The starting design is an antibody Fv that sits mainly against loops of its target, the DNA-binding protein G5P from Inoviridae sp.

Starting design: VH: QVQLQHSGGGLEQPGGSLRISCAASGFNIFQHGMSWVRQAPGKGLQWVSTIWGFGGSTHYADSVRGRFTVSRDTSKNMVYLQMNSLRVEDTALYYCVKLGLSKDFWGQGTLVTVSS VL: DIQMTQSPATLSVSPGETVTLSCRASQSVSNYLAWYRHKAGQAPMILVSGAAKRASGAPARFSGSGYGTEFTLTITSLQSEDFAVYYCLQYYDYPRTFGQGTKVEVK

Target: MNLVIEFFKEDESVLIRDIPANANRGALKLYYQIAYAHTGNKFPVMFNINLEEGQPPYKAGQYSLSQESFTVGQYDRFELARRLILVPIQK

Structure prediction before any mutation:
Amino acid sequence: MNLVIEFFKEDESVLIRDIPANANRGALKLYYQIAYAHTGNKFPVMFNINLEEGQPPYKAGQYSLSQESFTVGQYDRFELARRLILVPIQK
Amino acid sequence: QVQLQHSGGGLEQPGGSLRISCAASGFNIFQHGMSWVRQAPGKGLQWVSTIWGFGGSTHYADSVRGRFTVSRDTSKNMVYLQMNSLRVEDTALYYCVKLGLSKDFWGQGTLVTVSS
Amino acid sequence: DIQMTQSPATLSVSPGETVTLSCRASQSVSNYLAWYRHKAGQAPMILVSGAAKRASGAPARFSGSGYGTEFTLTITSLQSEDFAVYYCLQYYDYPRTFGQGTKVEVK
């Protein structure tokens, strides 16, 4: 059973969070969508998935993680990357 | 200051291959989406391909999928378009584009001509 | 693929006029629609993204409107640099697709 990431129709819009400038950096824009991870529990877990500026939104449906979504972190641990790349489970 | 400098255009025959290049300065291409957009003589703009900064995922127009490959060398800050199995309809001015919604940046374009 | 159809194909107008250009998508693209102005010999210039958000550096005389399948670009008080070809672009889904263009020319 592979981890399934799901988007719902009402969450196809890309959301923007404006991060104001501070003493150390200029203002930022973050682009994201609300997604749901099916972890084997009764209810899926809601999370935000980051997008690049101008990236098309993920459409409603089910997705798996691409290989680029995995990395080796501190202490040589196999981990999820900070930015996930999703591929459709069908077509 | 963002700059996109094209190179590698020219004349090829149908069935041939050509690689065109885009040198980026003023930003890191691994942090931004980059696209190729072309304009055939007397025609409109056509999106060709995109390579995204994070993960390096690639996407192609149907007309070039399987024949063209977009790639990058992040250490040289270069974007490439490898064009194989060239056809006459691939003749166009090819633009390299740094994607952005409030502002994008376009290179000057490089001409690719495919004729027998 | 999402087809983008622009109308009219050509528009002959005088400087100072207000014009409205249309773009229709074959299926909904939500507000993921951009407008470009393309003058001969220059790279295209983004004017609007998100259907209605004017791009950085785009003159205030440009305004976009629409959602779903029907979009418009309005140019108030047409200037000499506005005689050009205009393209809409949907970036809602792959492939990204431009309309065929509307040429705005001096009457």
């Amino acid at each position: 059973m592979n981890l399934v990431i799901e988007f719902f129709k009402e969450d196809e819009s890309v959301l923007i969070r404006d991060i104001p400038a501070n003493a150390n950096r200029g203002a930022l824009k973050l682009y994201y969508q609300i997604a749901y991870a099916h972890t084997g529990n009764k209810f899926p877990v809601m999370f935000n998935i980051n997008l690049e500026e101008g990236q098309p939104p993920y459409k409603a449906g089910q997705y798996s993680l691409s290989q680029e979504s995995f990395t080796v972190g501190q202490y040589d641990r196999f981990e999820l990357a900070r930015r996930l790349i999703l591929v459709p489970i069908q077509k | 200051q963002v700059q996109l400098q094209h190179s590698g255009g020219g004349l090829e025959q149908p069935g041939g291959s050509l690689r065109i290049s885009c040198a980026a300065s003023g930003f890191n291409i691994f942090q931004h989406g980059m696209s190729w957009v072309r304009q055939a003589p007397g025609k409109g703009l056509q999106w060709v391909s995109t390579i995204w900064g994070f993960g390096g995922s690639t996407h192609y127009a149907d007309s070039v999928r399987g024949r063209f490959t977009v790639s990058r060398d992040t250490s040289k800050n270069m974007v490439y378009l490898q064009m194989n199995s060239l056809r006459v309809e691939d003749t166009a001015l090819y633009y390299c584009v740094k994607l952005g919604l409030s502002k994008d940046f376009w290179g000057q374009g490089t001409l690719v001509t495919v004729s027998s | 693929d999402i087809q983008m159809t622009q109308s009219p194909a050509t528009l002959s107008v005088s400087p100072g006029e207000t014009v409205t250009l249309s773009c229709r998508a074959s299926q909904s693209v939500s507000n993921y629609l951009a407008w470009y102005r393309h003058k001969a010999g220059q790279a295209p210039m983004i004017l609007v993204s998100g259907a209605a958000k004017r791009a950085s550096g785009a003159p205030a005389r440009f305004s976009g409107s629409g959602y779903g399948t029907e979009f418009t670009l309005t140019i108030t008080s047409l200037q000499s640099e506005d005689f050009a070809v205009y393209y809409c672009l949907q970036y809602y889904d792959y492939p990204r697709t431009f309309g065929q263009g509307t040429k705005v020319e001096v009457k």

Numbering is sequential along each chain, and binder residues are marked VH or VL. All structures and effects described here are computed, not measured.

The Fv gathers around target residues E52 to K59. VH W52 lies against target E52, G54 and Q55, while backbone hydrogen bonds join VH G53 and F54 to target E52, and VH L101 to target E53. VL Y32, Y92 and Y94 cover target P56 and P57 between them, VL D93 pairs with target K59, and VL R96 bonds to the backbone of target G54.

Does VH L101I with VL Y32W help or hurt? It hurts predicted binding badly. VH L101 rested on target E53 and G54, and VL Y32 hydrogen-bonded to the backbone of target V14. The variant cannot be placed reliably. Isoleucine branches nearer the backbone and tryptophan is bulkier, so either could disturb the fit.

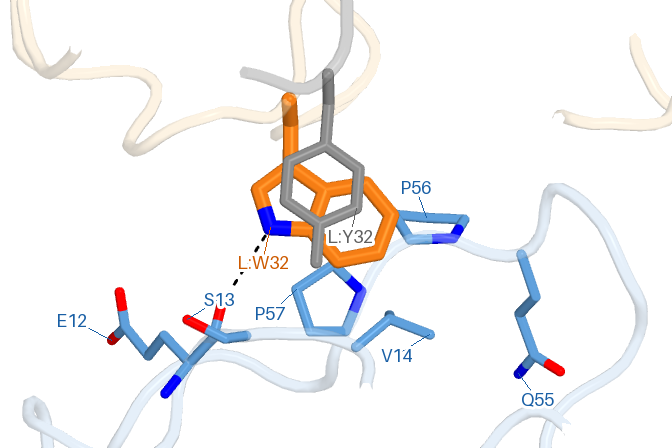
VL Y32W near target V14 and P57, with the old side chain gray, the new one orange and target residues blue. These views use one predicted model apiece and draw its polar contacts as dashes; a bond that most other predictions lack is treated as absent in the text.

Does VL Y32W with VL Y92W leave binding intact? Yes, predicted binding is essentially untouched. The tyrosines' hydrogen bonds to target V14 and E12 disappear, as does the VL R96 bond. However, VL W32 spreads across target V14 and G54 to P57, and VL W92 still covers target P57 and K59. Broader packing may offset the lost bonds, which makes VH L101I the likelier culprit earlier. The starting design remains the running best.

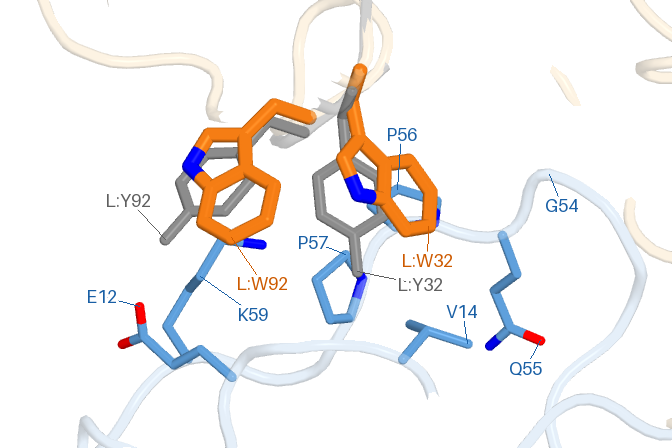
VL Y32W and Y92W beside target E12, V14, P57 and K59.

Do VH Q31N, F54G and G100R with VL D93Q raise, lower or preserve binding? They lower it sharply in the prediction, leaving no dependable pose. The mutations remove the VH F54 ring from target R83 and the VL D93 charge from target K59, and alter two positions that only grazed target E52 and E53. Their effects cannot be separated.

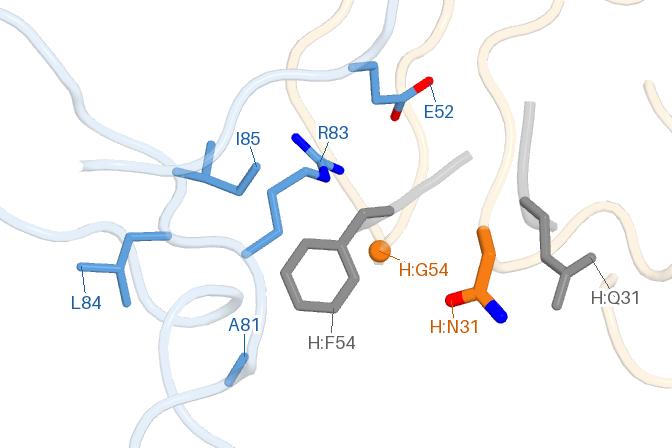
VH F54G and Q31N near target E52 and R83.

Do VH G33S, F54D and G100H with VL Y91V cost anything in binding? Yes, much of the predicted binding is lost, and no clear placement emerges. The two VH glycines skimmed target E52 and E53, where added side chains may not fit. Aspartate at VH 54 could also repel target E52, despite the positive target R83 nearby.

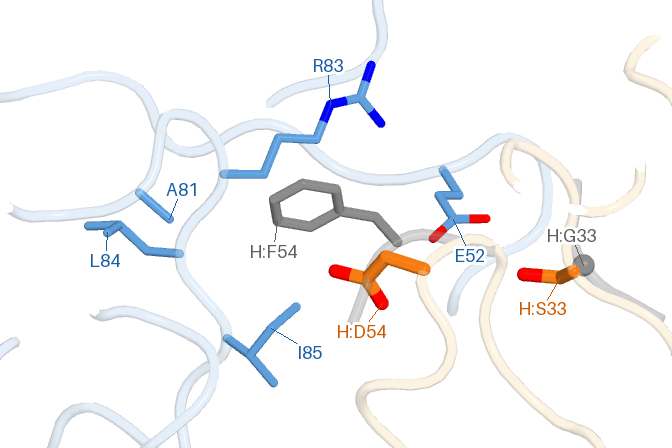
VH F54D and G33S overlaid on the earlier pose, near target E52 and R83.

Is the variant with VH G33S and VL Y32F likely to gain or lose affinity? It is predicted to lose a great deal, and its pose is uncertain. Phenylalanine lacks the hydroxyl that bonded to target V14, but the double tryptophan variant managed without that bond. Suspicion therefore leans toward VH S33 crowding target E52, though it is not tested alone.

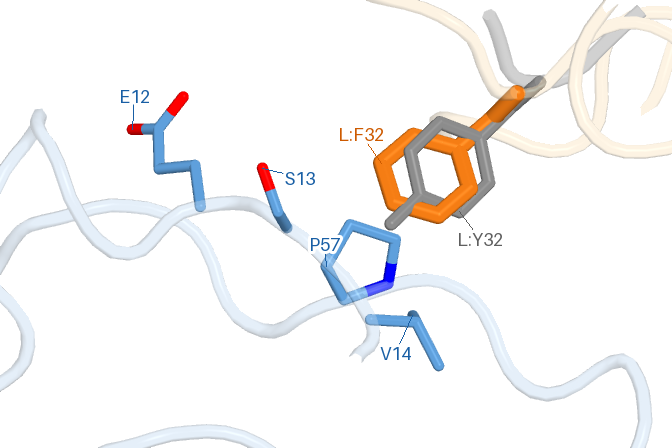
VL Y32F beside target V14 and P57.

Do VH G55Y and G100D with VL Y32S and Y92V help or hurt? They hurt severely, with no convincing complex predicted. Two VL rings that covered target P57 give way to small side chains, probably exposing it. The VH mutations add bulk near target E68 and negative charge near target E53, which may compound the damage.

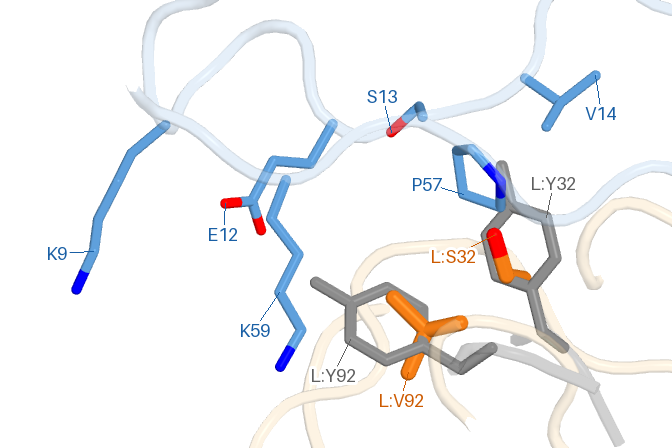
VL Y92V and Y32S near target E12, V14, P57 and K59.

Does VH G100R with VH L101R leave binding intact? No, it greatly impairs predicted binding. Arginines might seem suited to acidic target E53, yet the variant finds no trustworthy pose. Two long, charged side chains may be too much for the space where glycine and leucine met this loop.

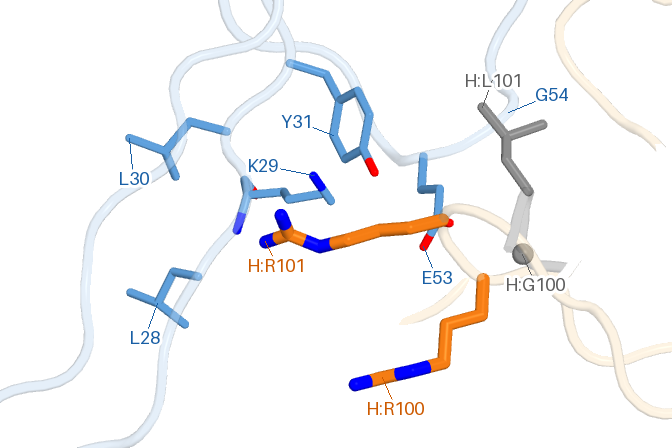
VH L101R and G100R overlaid on the earlier pose, near target K29, Y31 and E53.

Do VH H32W, G100D and L101I with VL Y92E raise, lower or preserve binding? They lower modelled binding steeply, and the new contacts cannot be read. VL Y92 bonded to target E12 and covered target P57, whereas glutamate offers no ring and may repel that acid. VH D100 risks similar repulsion from target E53, and the suspect VH L101I recurs.

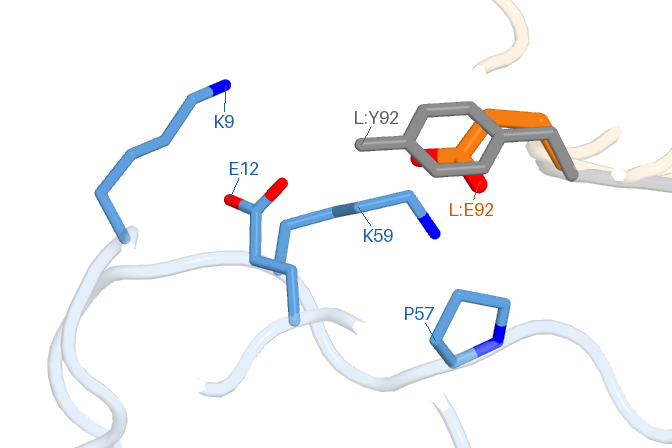
VL Y92E overlaid on the earlier pose, near target E12, P57 and K59.

Does VH F54L with VL Y91H cost anything in binding? Yes, predicted binding falls, although the complex holds together. VH L54 keeps the backbone bond to target E52 and the contact with target R83. VL H91 no longer brushes target P57, and VL R96 loses its bond to target G54. A new contact between VH L101 and target Y31 apparently fails to compensate.

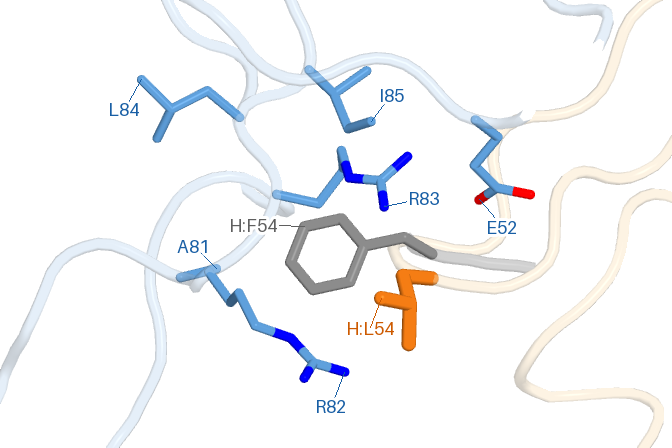
VH F54L beside target E52 and R83.

Is the variant with VH F30H and G55S likely to gain or lose affinity? It is predicted to gain, and becomes the running best. VH G55 only grazed target E68, but serine makes a backbone hydrogen bond to target E52 and rests against target I85. VH F54 also settles onto target E52. These contacts plausibly explain the gain, though VH 30, which has no lasting target contact before or after, could act indirectly.

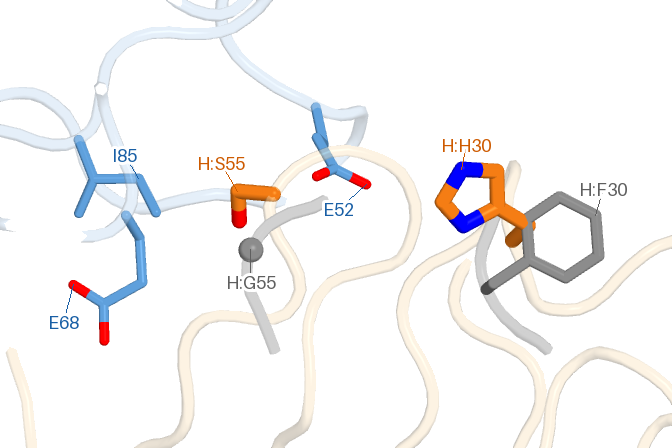
VH G55S and F30H, with target E52, E68 and I85.

Does VH Q31E with VH S55G help or hurt? It hurts predicted binding. Glycine gives up the serine's bond to target E52 and most of its contact with target I85, and VH F54 loses its hold on target E52. New contacts from VH G33 to target E52 and VL Y91 to target G54 seem insufficient. VH E31 also puts a like charge near target E52, so either mutation could contribute.

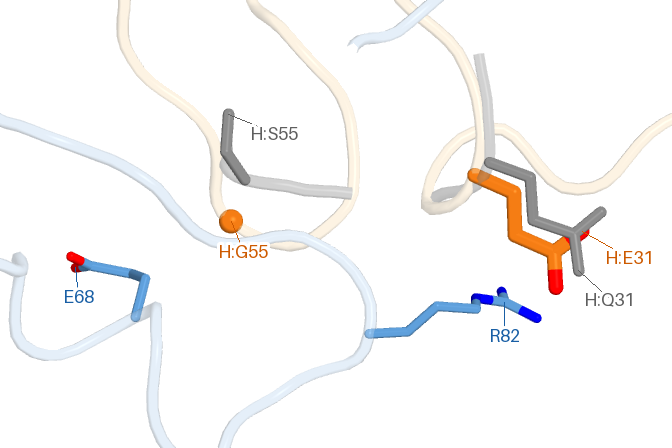
VH S55G and Q31E, with target E68 and R82 and the old binder overlaid on the new pose.

Do VH G53N, F54N and G100R with VL Y32L leave binding intact? No, predicted binding is heavily impaired and no firm pose remains. VH G53 and F54 both made backbone bonds to target E52, and asparagines may reshape that turn. The aromatic rings that met target R83 and P57 are gone as well.

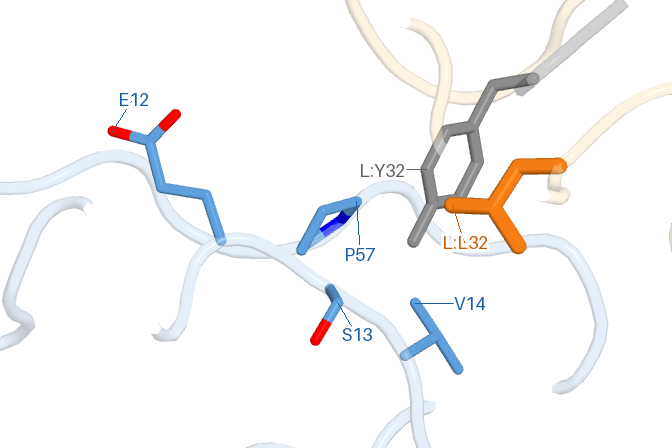
VL Y32L beside target V14 and P57.

Does VH S55W with VL Y92N raise, lower or preserve binding? It lowers computed binding drastically, leaving the placement unresolved. Tryptophan may be too large for the serine's spot by target E52 and I85. Asparagine, meanwhile, probably cannot cover target P57 and K59 as the VL Y92 ring did.

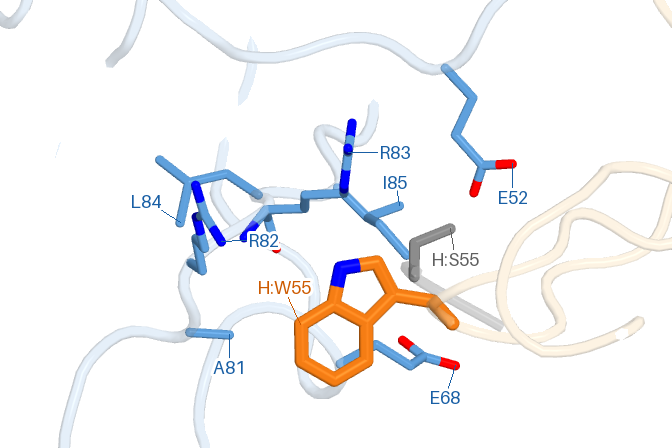
VH S55W near target E52, E68 and I85.

Does VH S57I with VL Y32R, Y91R and Y92F cost anything in binding? Yes, the predicted loss is large, with no credible pose. Two arginines replace rings beside target P57, probably a poor match for a nonpolar proline, and VL F92 lacks the hydroxyl that bonded to target E12. VH S57 had only marginal contact with target I85.

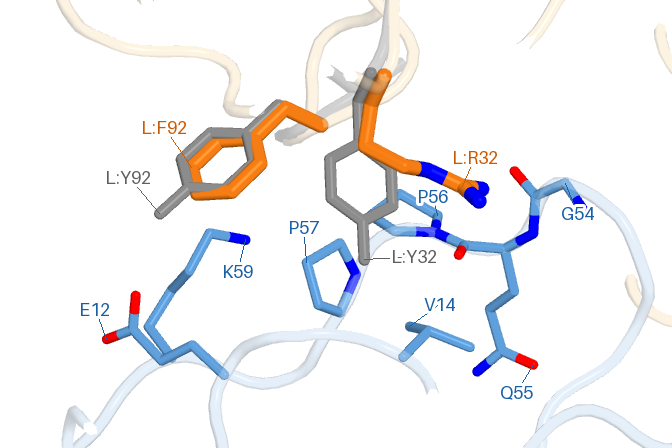
VL Y92F and Y32R overlaid on the earlier pose, near target E12, V14 and P57.

Is the variant with VH S55G, S57T, L99F and S102D likely to gain or lose affinity? It is predicted to gain, and becomes the running best. The mutated sites do not explain why: VH 55 and 102 lose backbone bonds to target E52 and E53, VH T57 only skims target E68 and I85, and VH F99 makes no consistent target contact. Elsewhere, VH G33 gains a backbone bond to target E52, VH L101 reaches target Y31, and VL Y91 meets target G54 as VH W52 leaves it. The mutations may work together by subtly repositioning the loops.

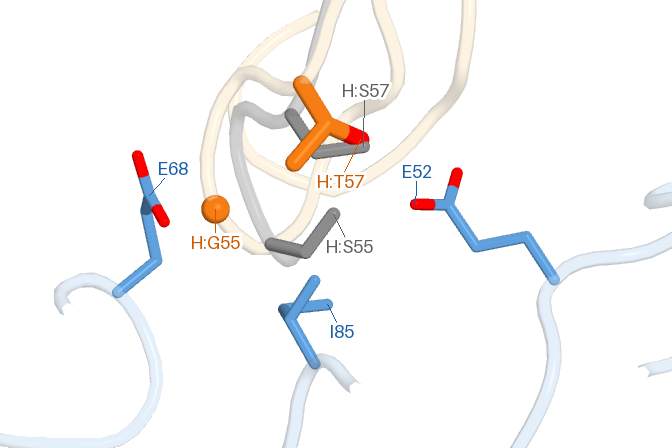
VH S55G and S57T near target E52, E68 and I85.

Does VH W52Y with VH G55D help or hurt? It hurts predicted binding greatly, and the pose becomes unreliable. VH W52 lay across target E52 and Q55, which a smaller ring may cover less well. Aspartate at VH 55 would also bring negative charge close to target E68.

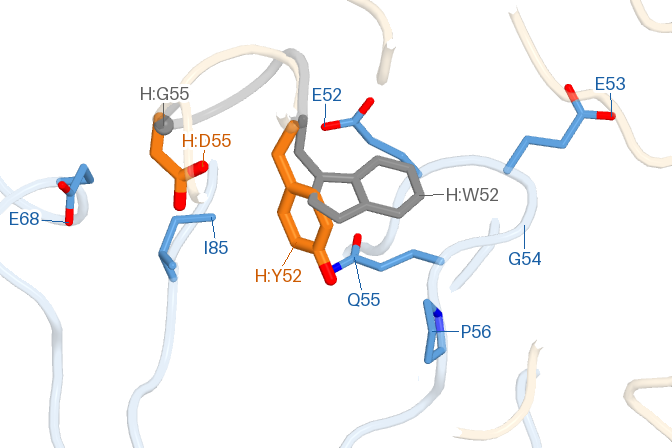
VH W52Y and G55D overlaid on the earlier pose, near target E52, Q55 and E68.

Does VH L101P with VL D93V leave binding intact? No, predicted binding is far weaker, without a settled pose. VH L101 touched target Y31, E53 and G54 and made a backbone bond to target E53, which proline, rigid and lacking an amide hydrogen, may disrupt. Valine cannot keep the salt bridge to target K59.

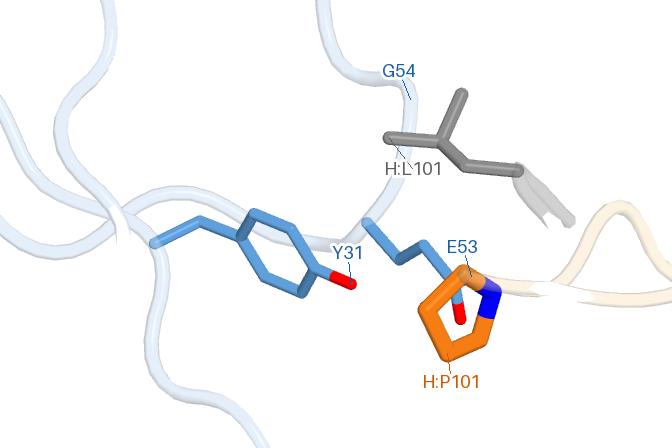
VH L101P overlaid on the earlier pose, near target Y31, E53 and G54.

The best design overall carries VH F30H, S57T, L99F and S102D, with VH 55 back to glycine and VL unchanged. Its interface is confidently modelled, and it is predicted to bind far better than the start.

Final design: VH: QVQLQHSGGGLEQPGGSLRISCAASGFNIHQHGMSWVRQAPGKGLQWVSTIWGFGGTTHYADSVRGRFTVSRDTSKNMVYLQMNSLRVEDTALYYCVKFGLDKDFWGQGTLVTVSS VL: DIQMTQSPATLSVSPGETVTLSCRASQSVSNYLAWYRHKAGQAPMILVSGAAKRASGAPARFSGSGYGTEFTLTITSLQSEDFAVYYCLQYYDYPRTFGQGTKVEVK

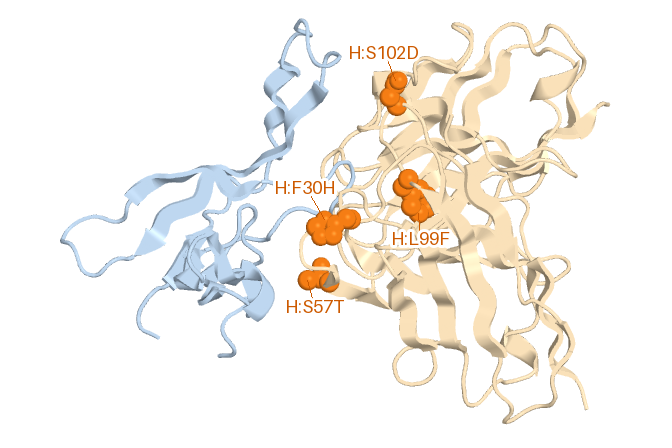
The final complex, with the target pale blue, the binder pale orange and side chains that differ from the start as orange spheres.

The predictions favor a binder that holds target E52 and E53 through backbone hydrogen bonds and covers the neighboring loop with large, mostly aromatic side chains. In VH, that means glycines at 33 and 53, tryptophan at 52, phenylalanine at 54 against target R83, and leucine at 101. In VL, it means tyrosines at 32, 91, 92 and 94 around target G54 to P57, with tryptophan tolerated at 32 and 92 together, plus D93 facing target K59 and R96 bonding to target G54. The predicted gains come from mutations around this core, some with no direct target contact.

The predictions disfavor variants that remove those rings, replace VH G100 or L101, put anything larger than serine at VH 55, or place acids at VH 54 or VL 92 beside target glutamates. Because every variant combines mutations, these cautions apply more firmly to the combinations than to any single residue.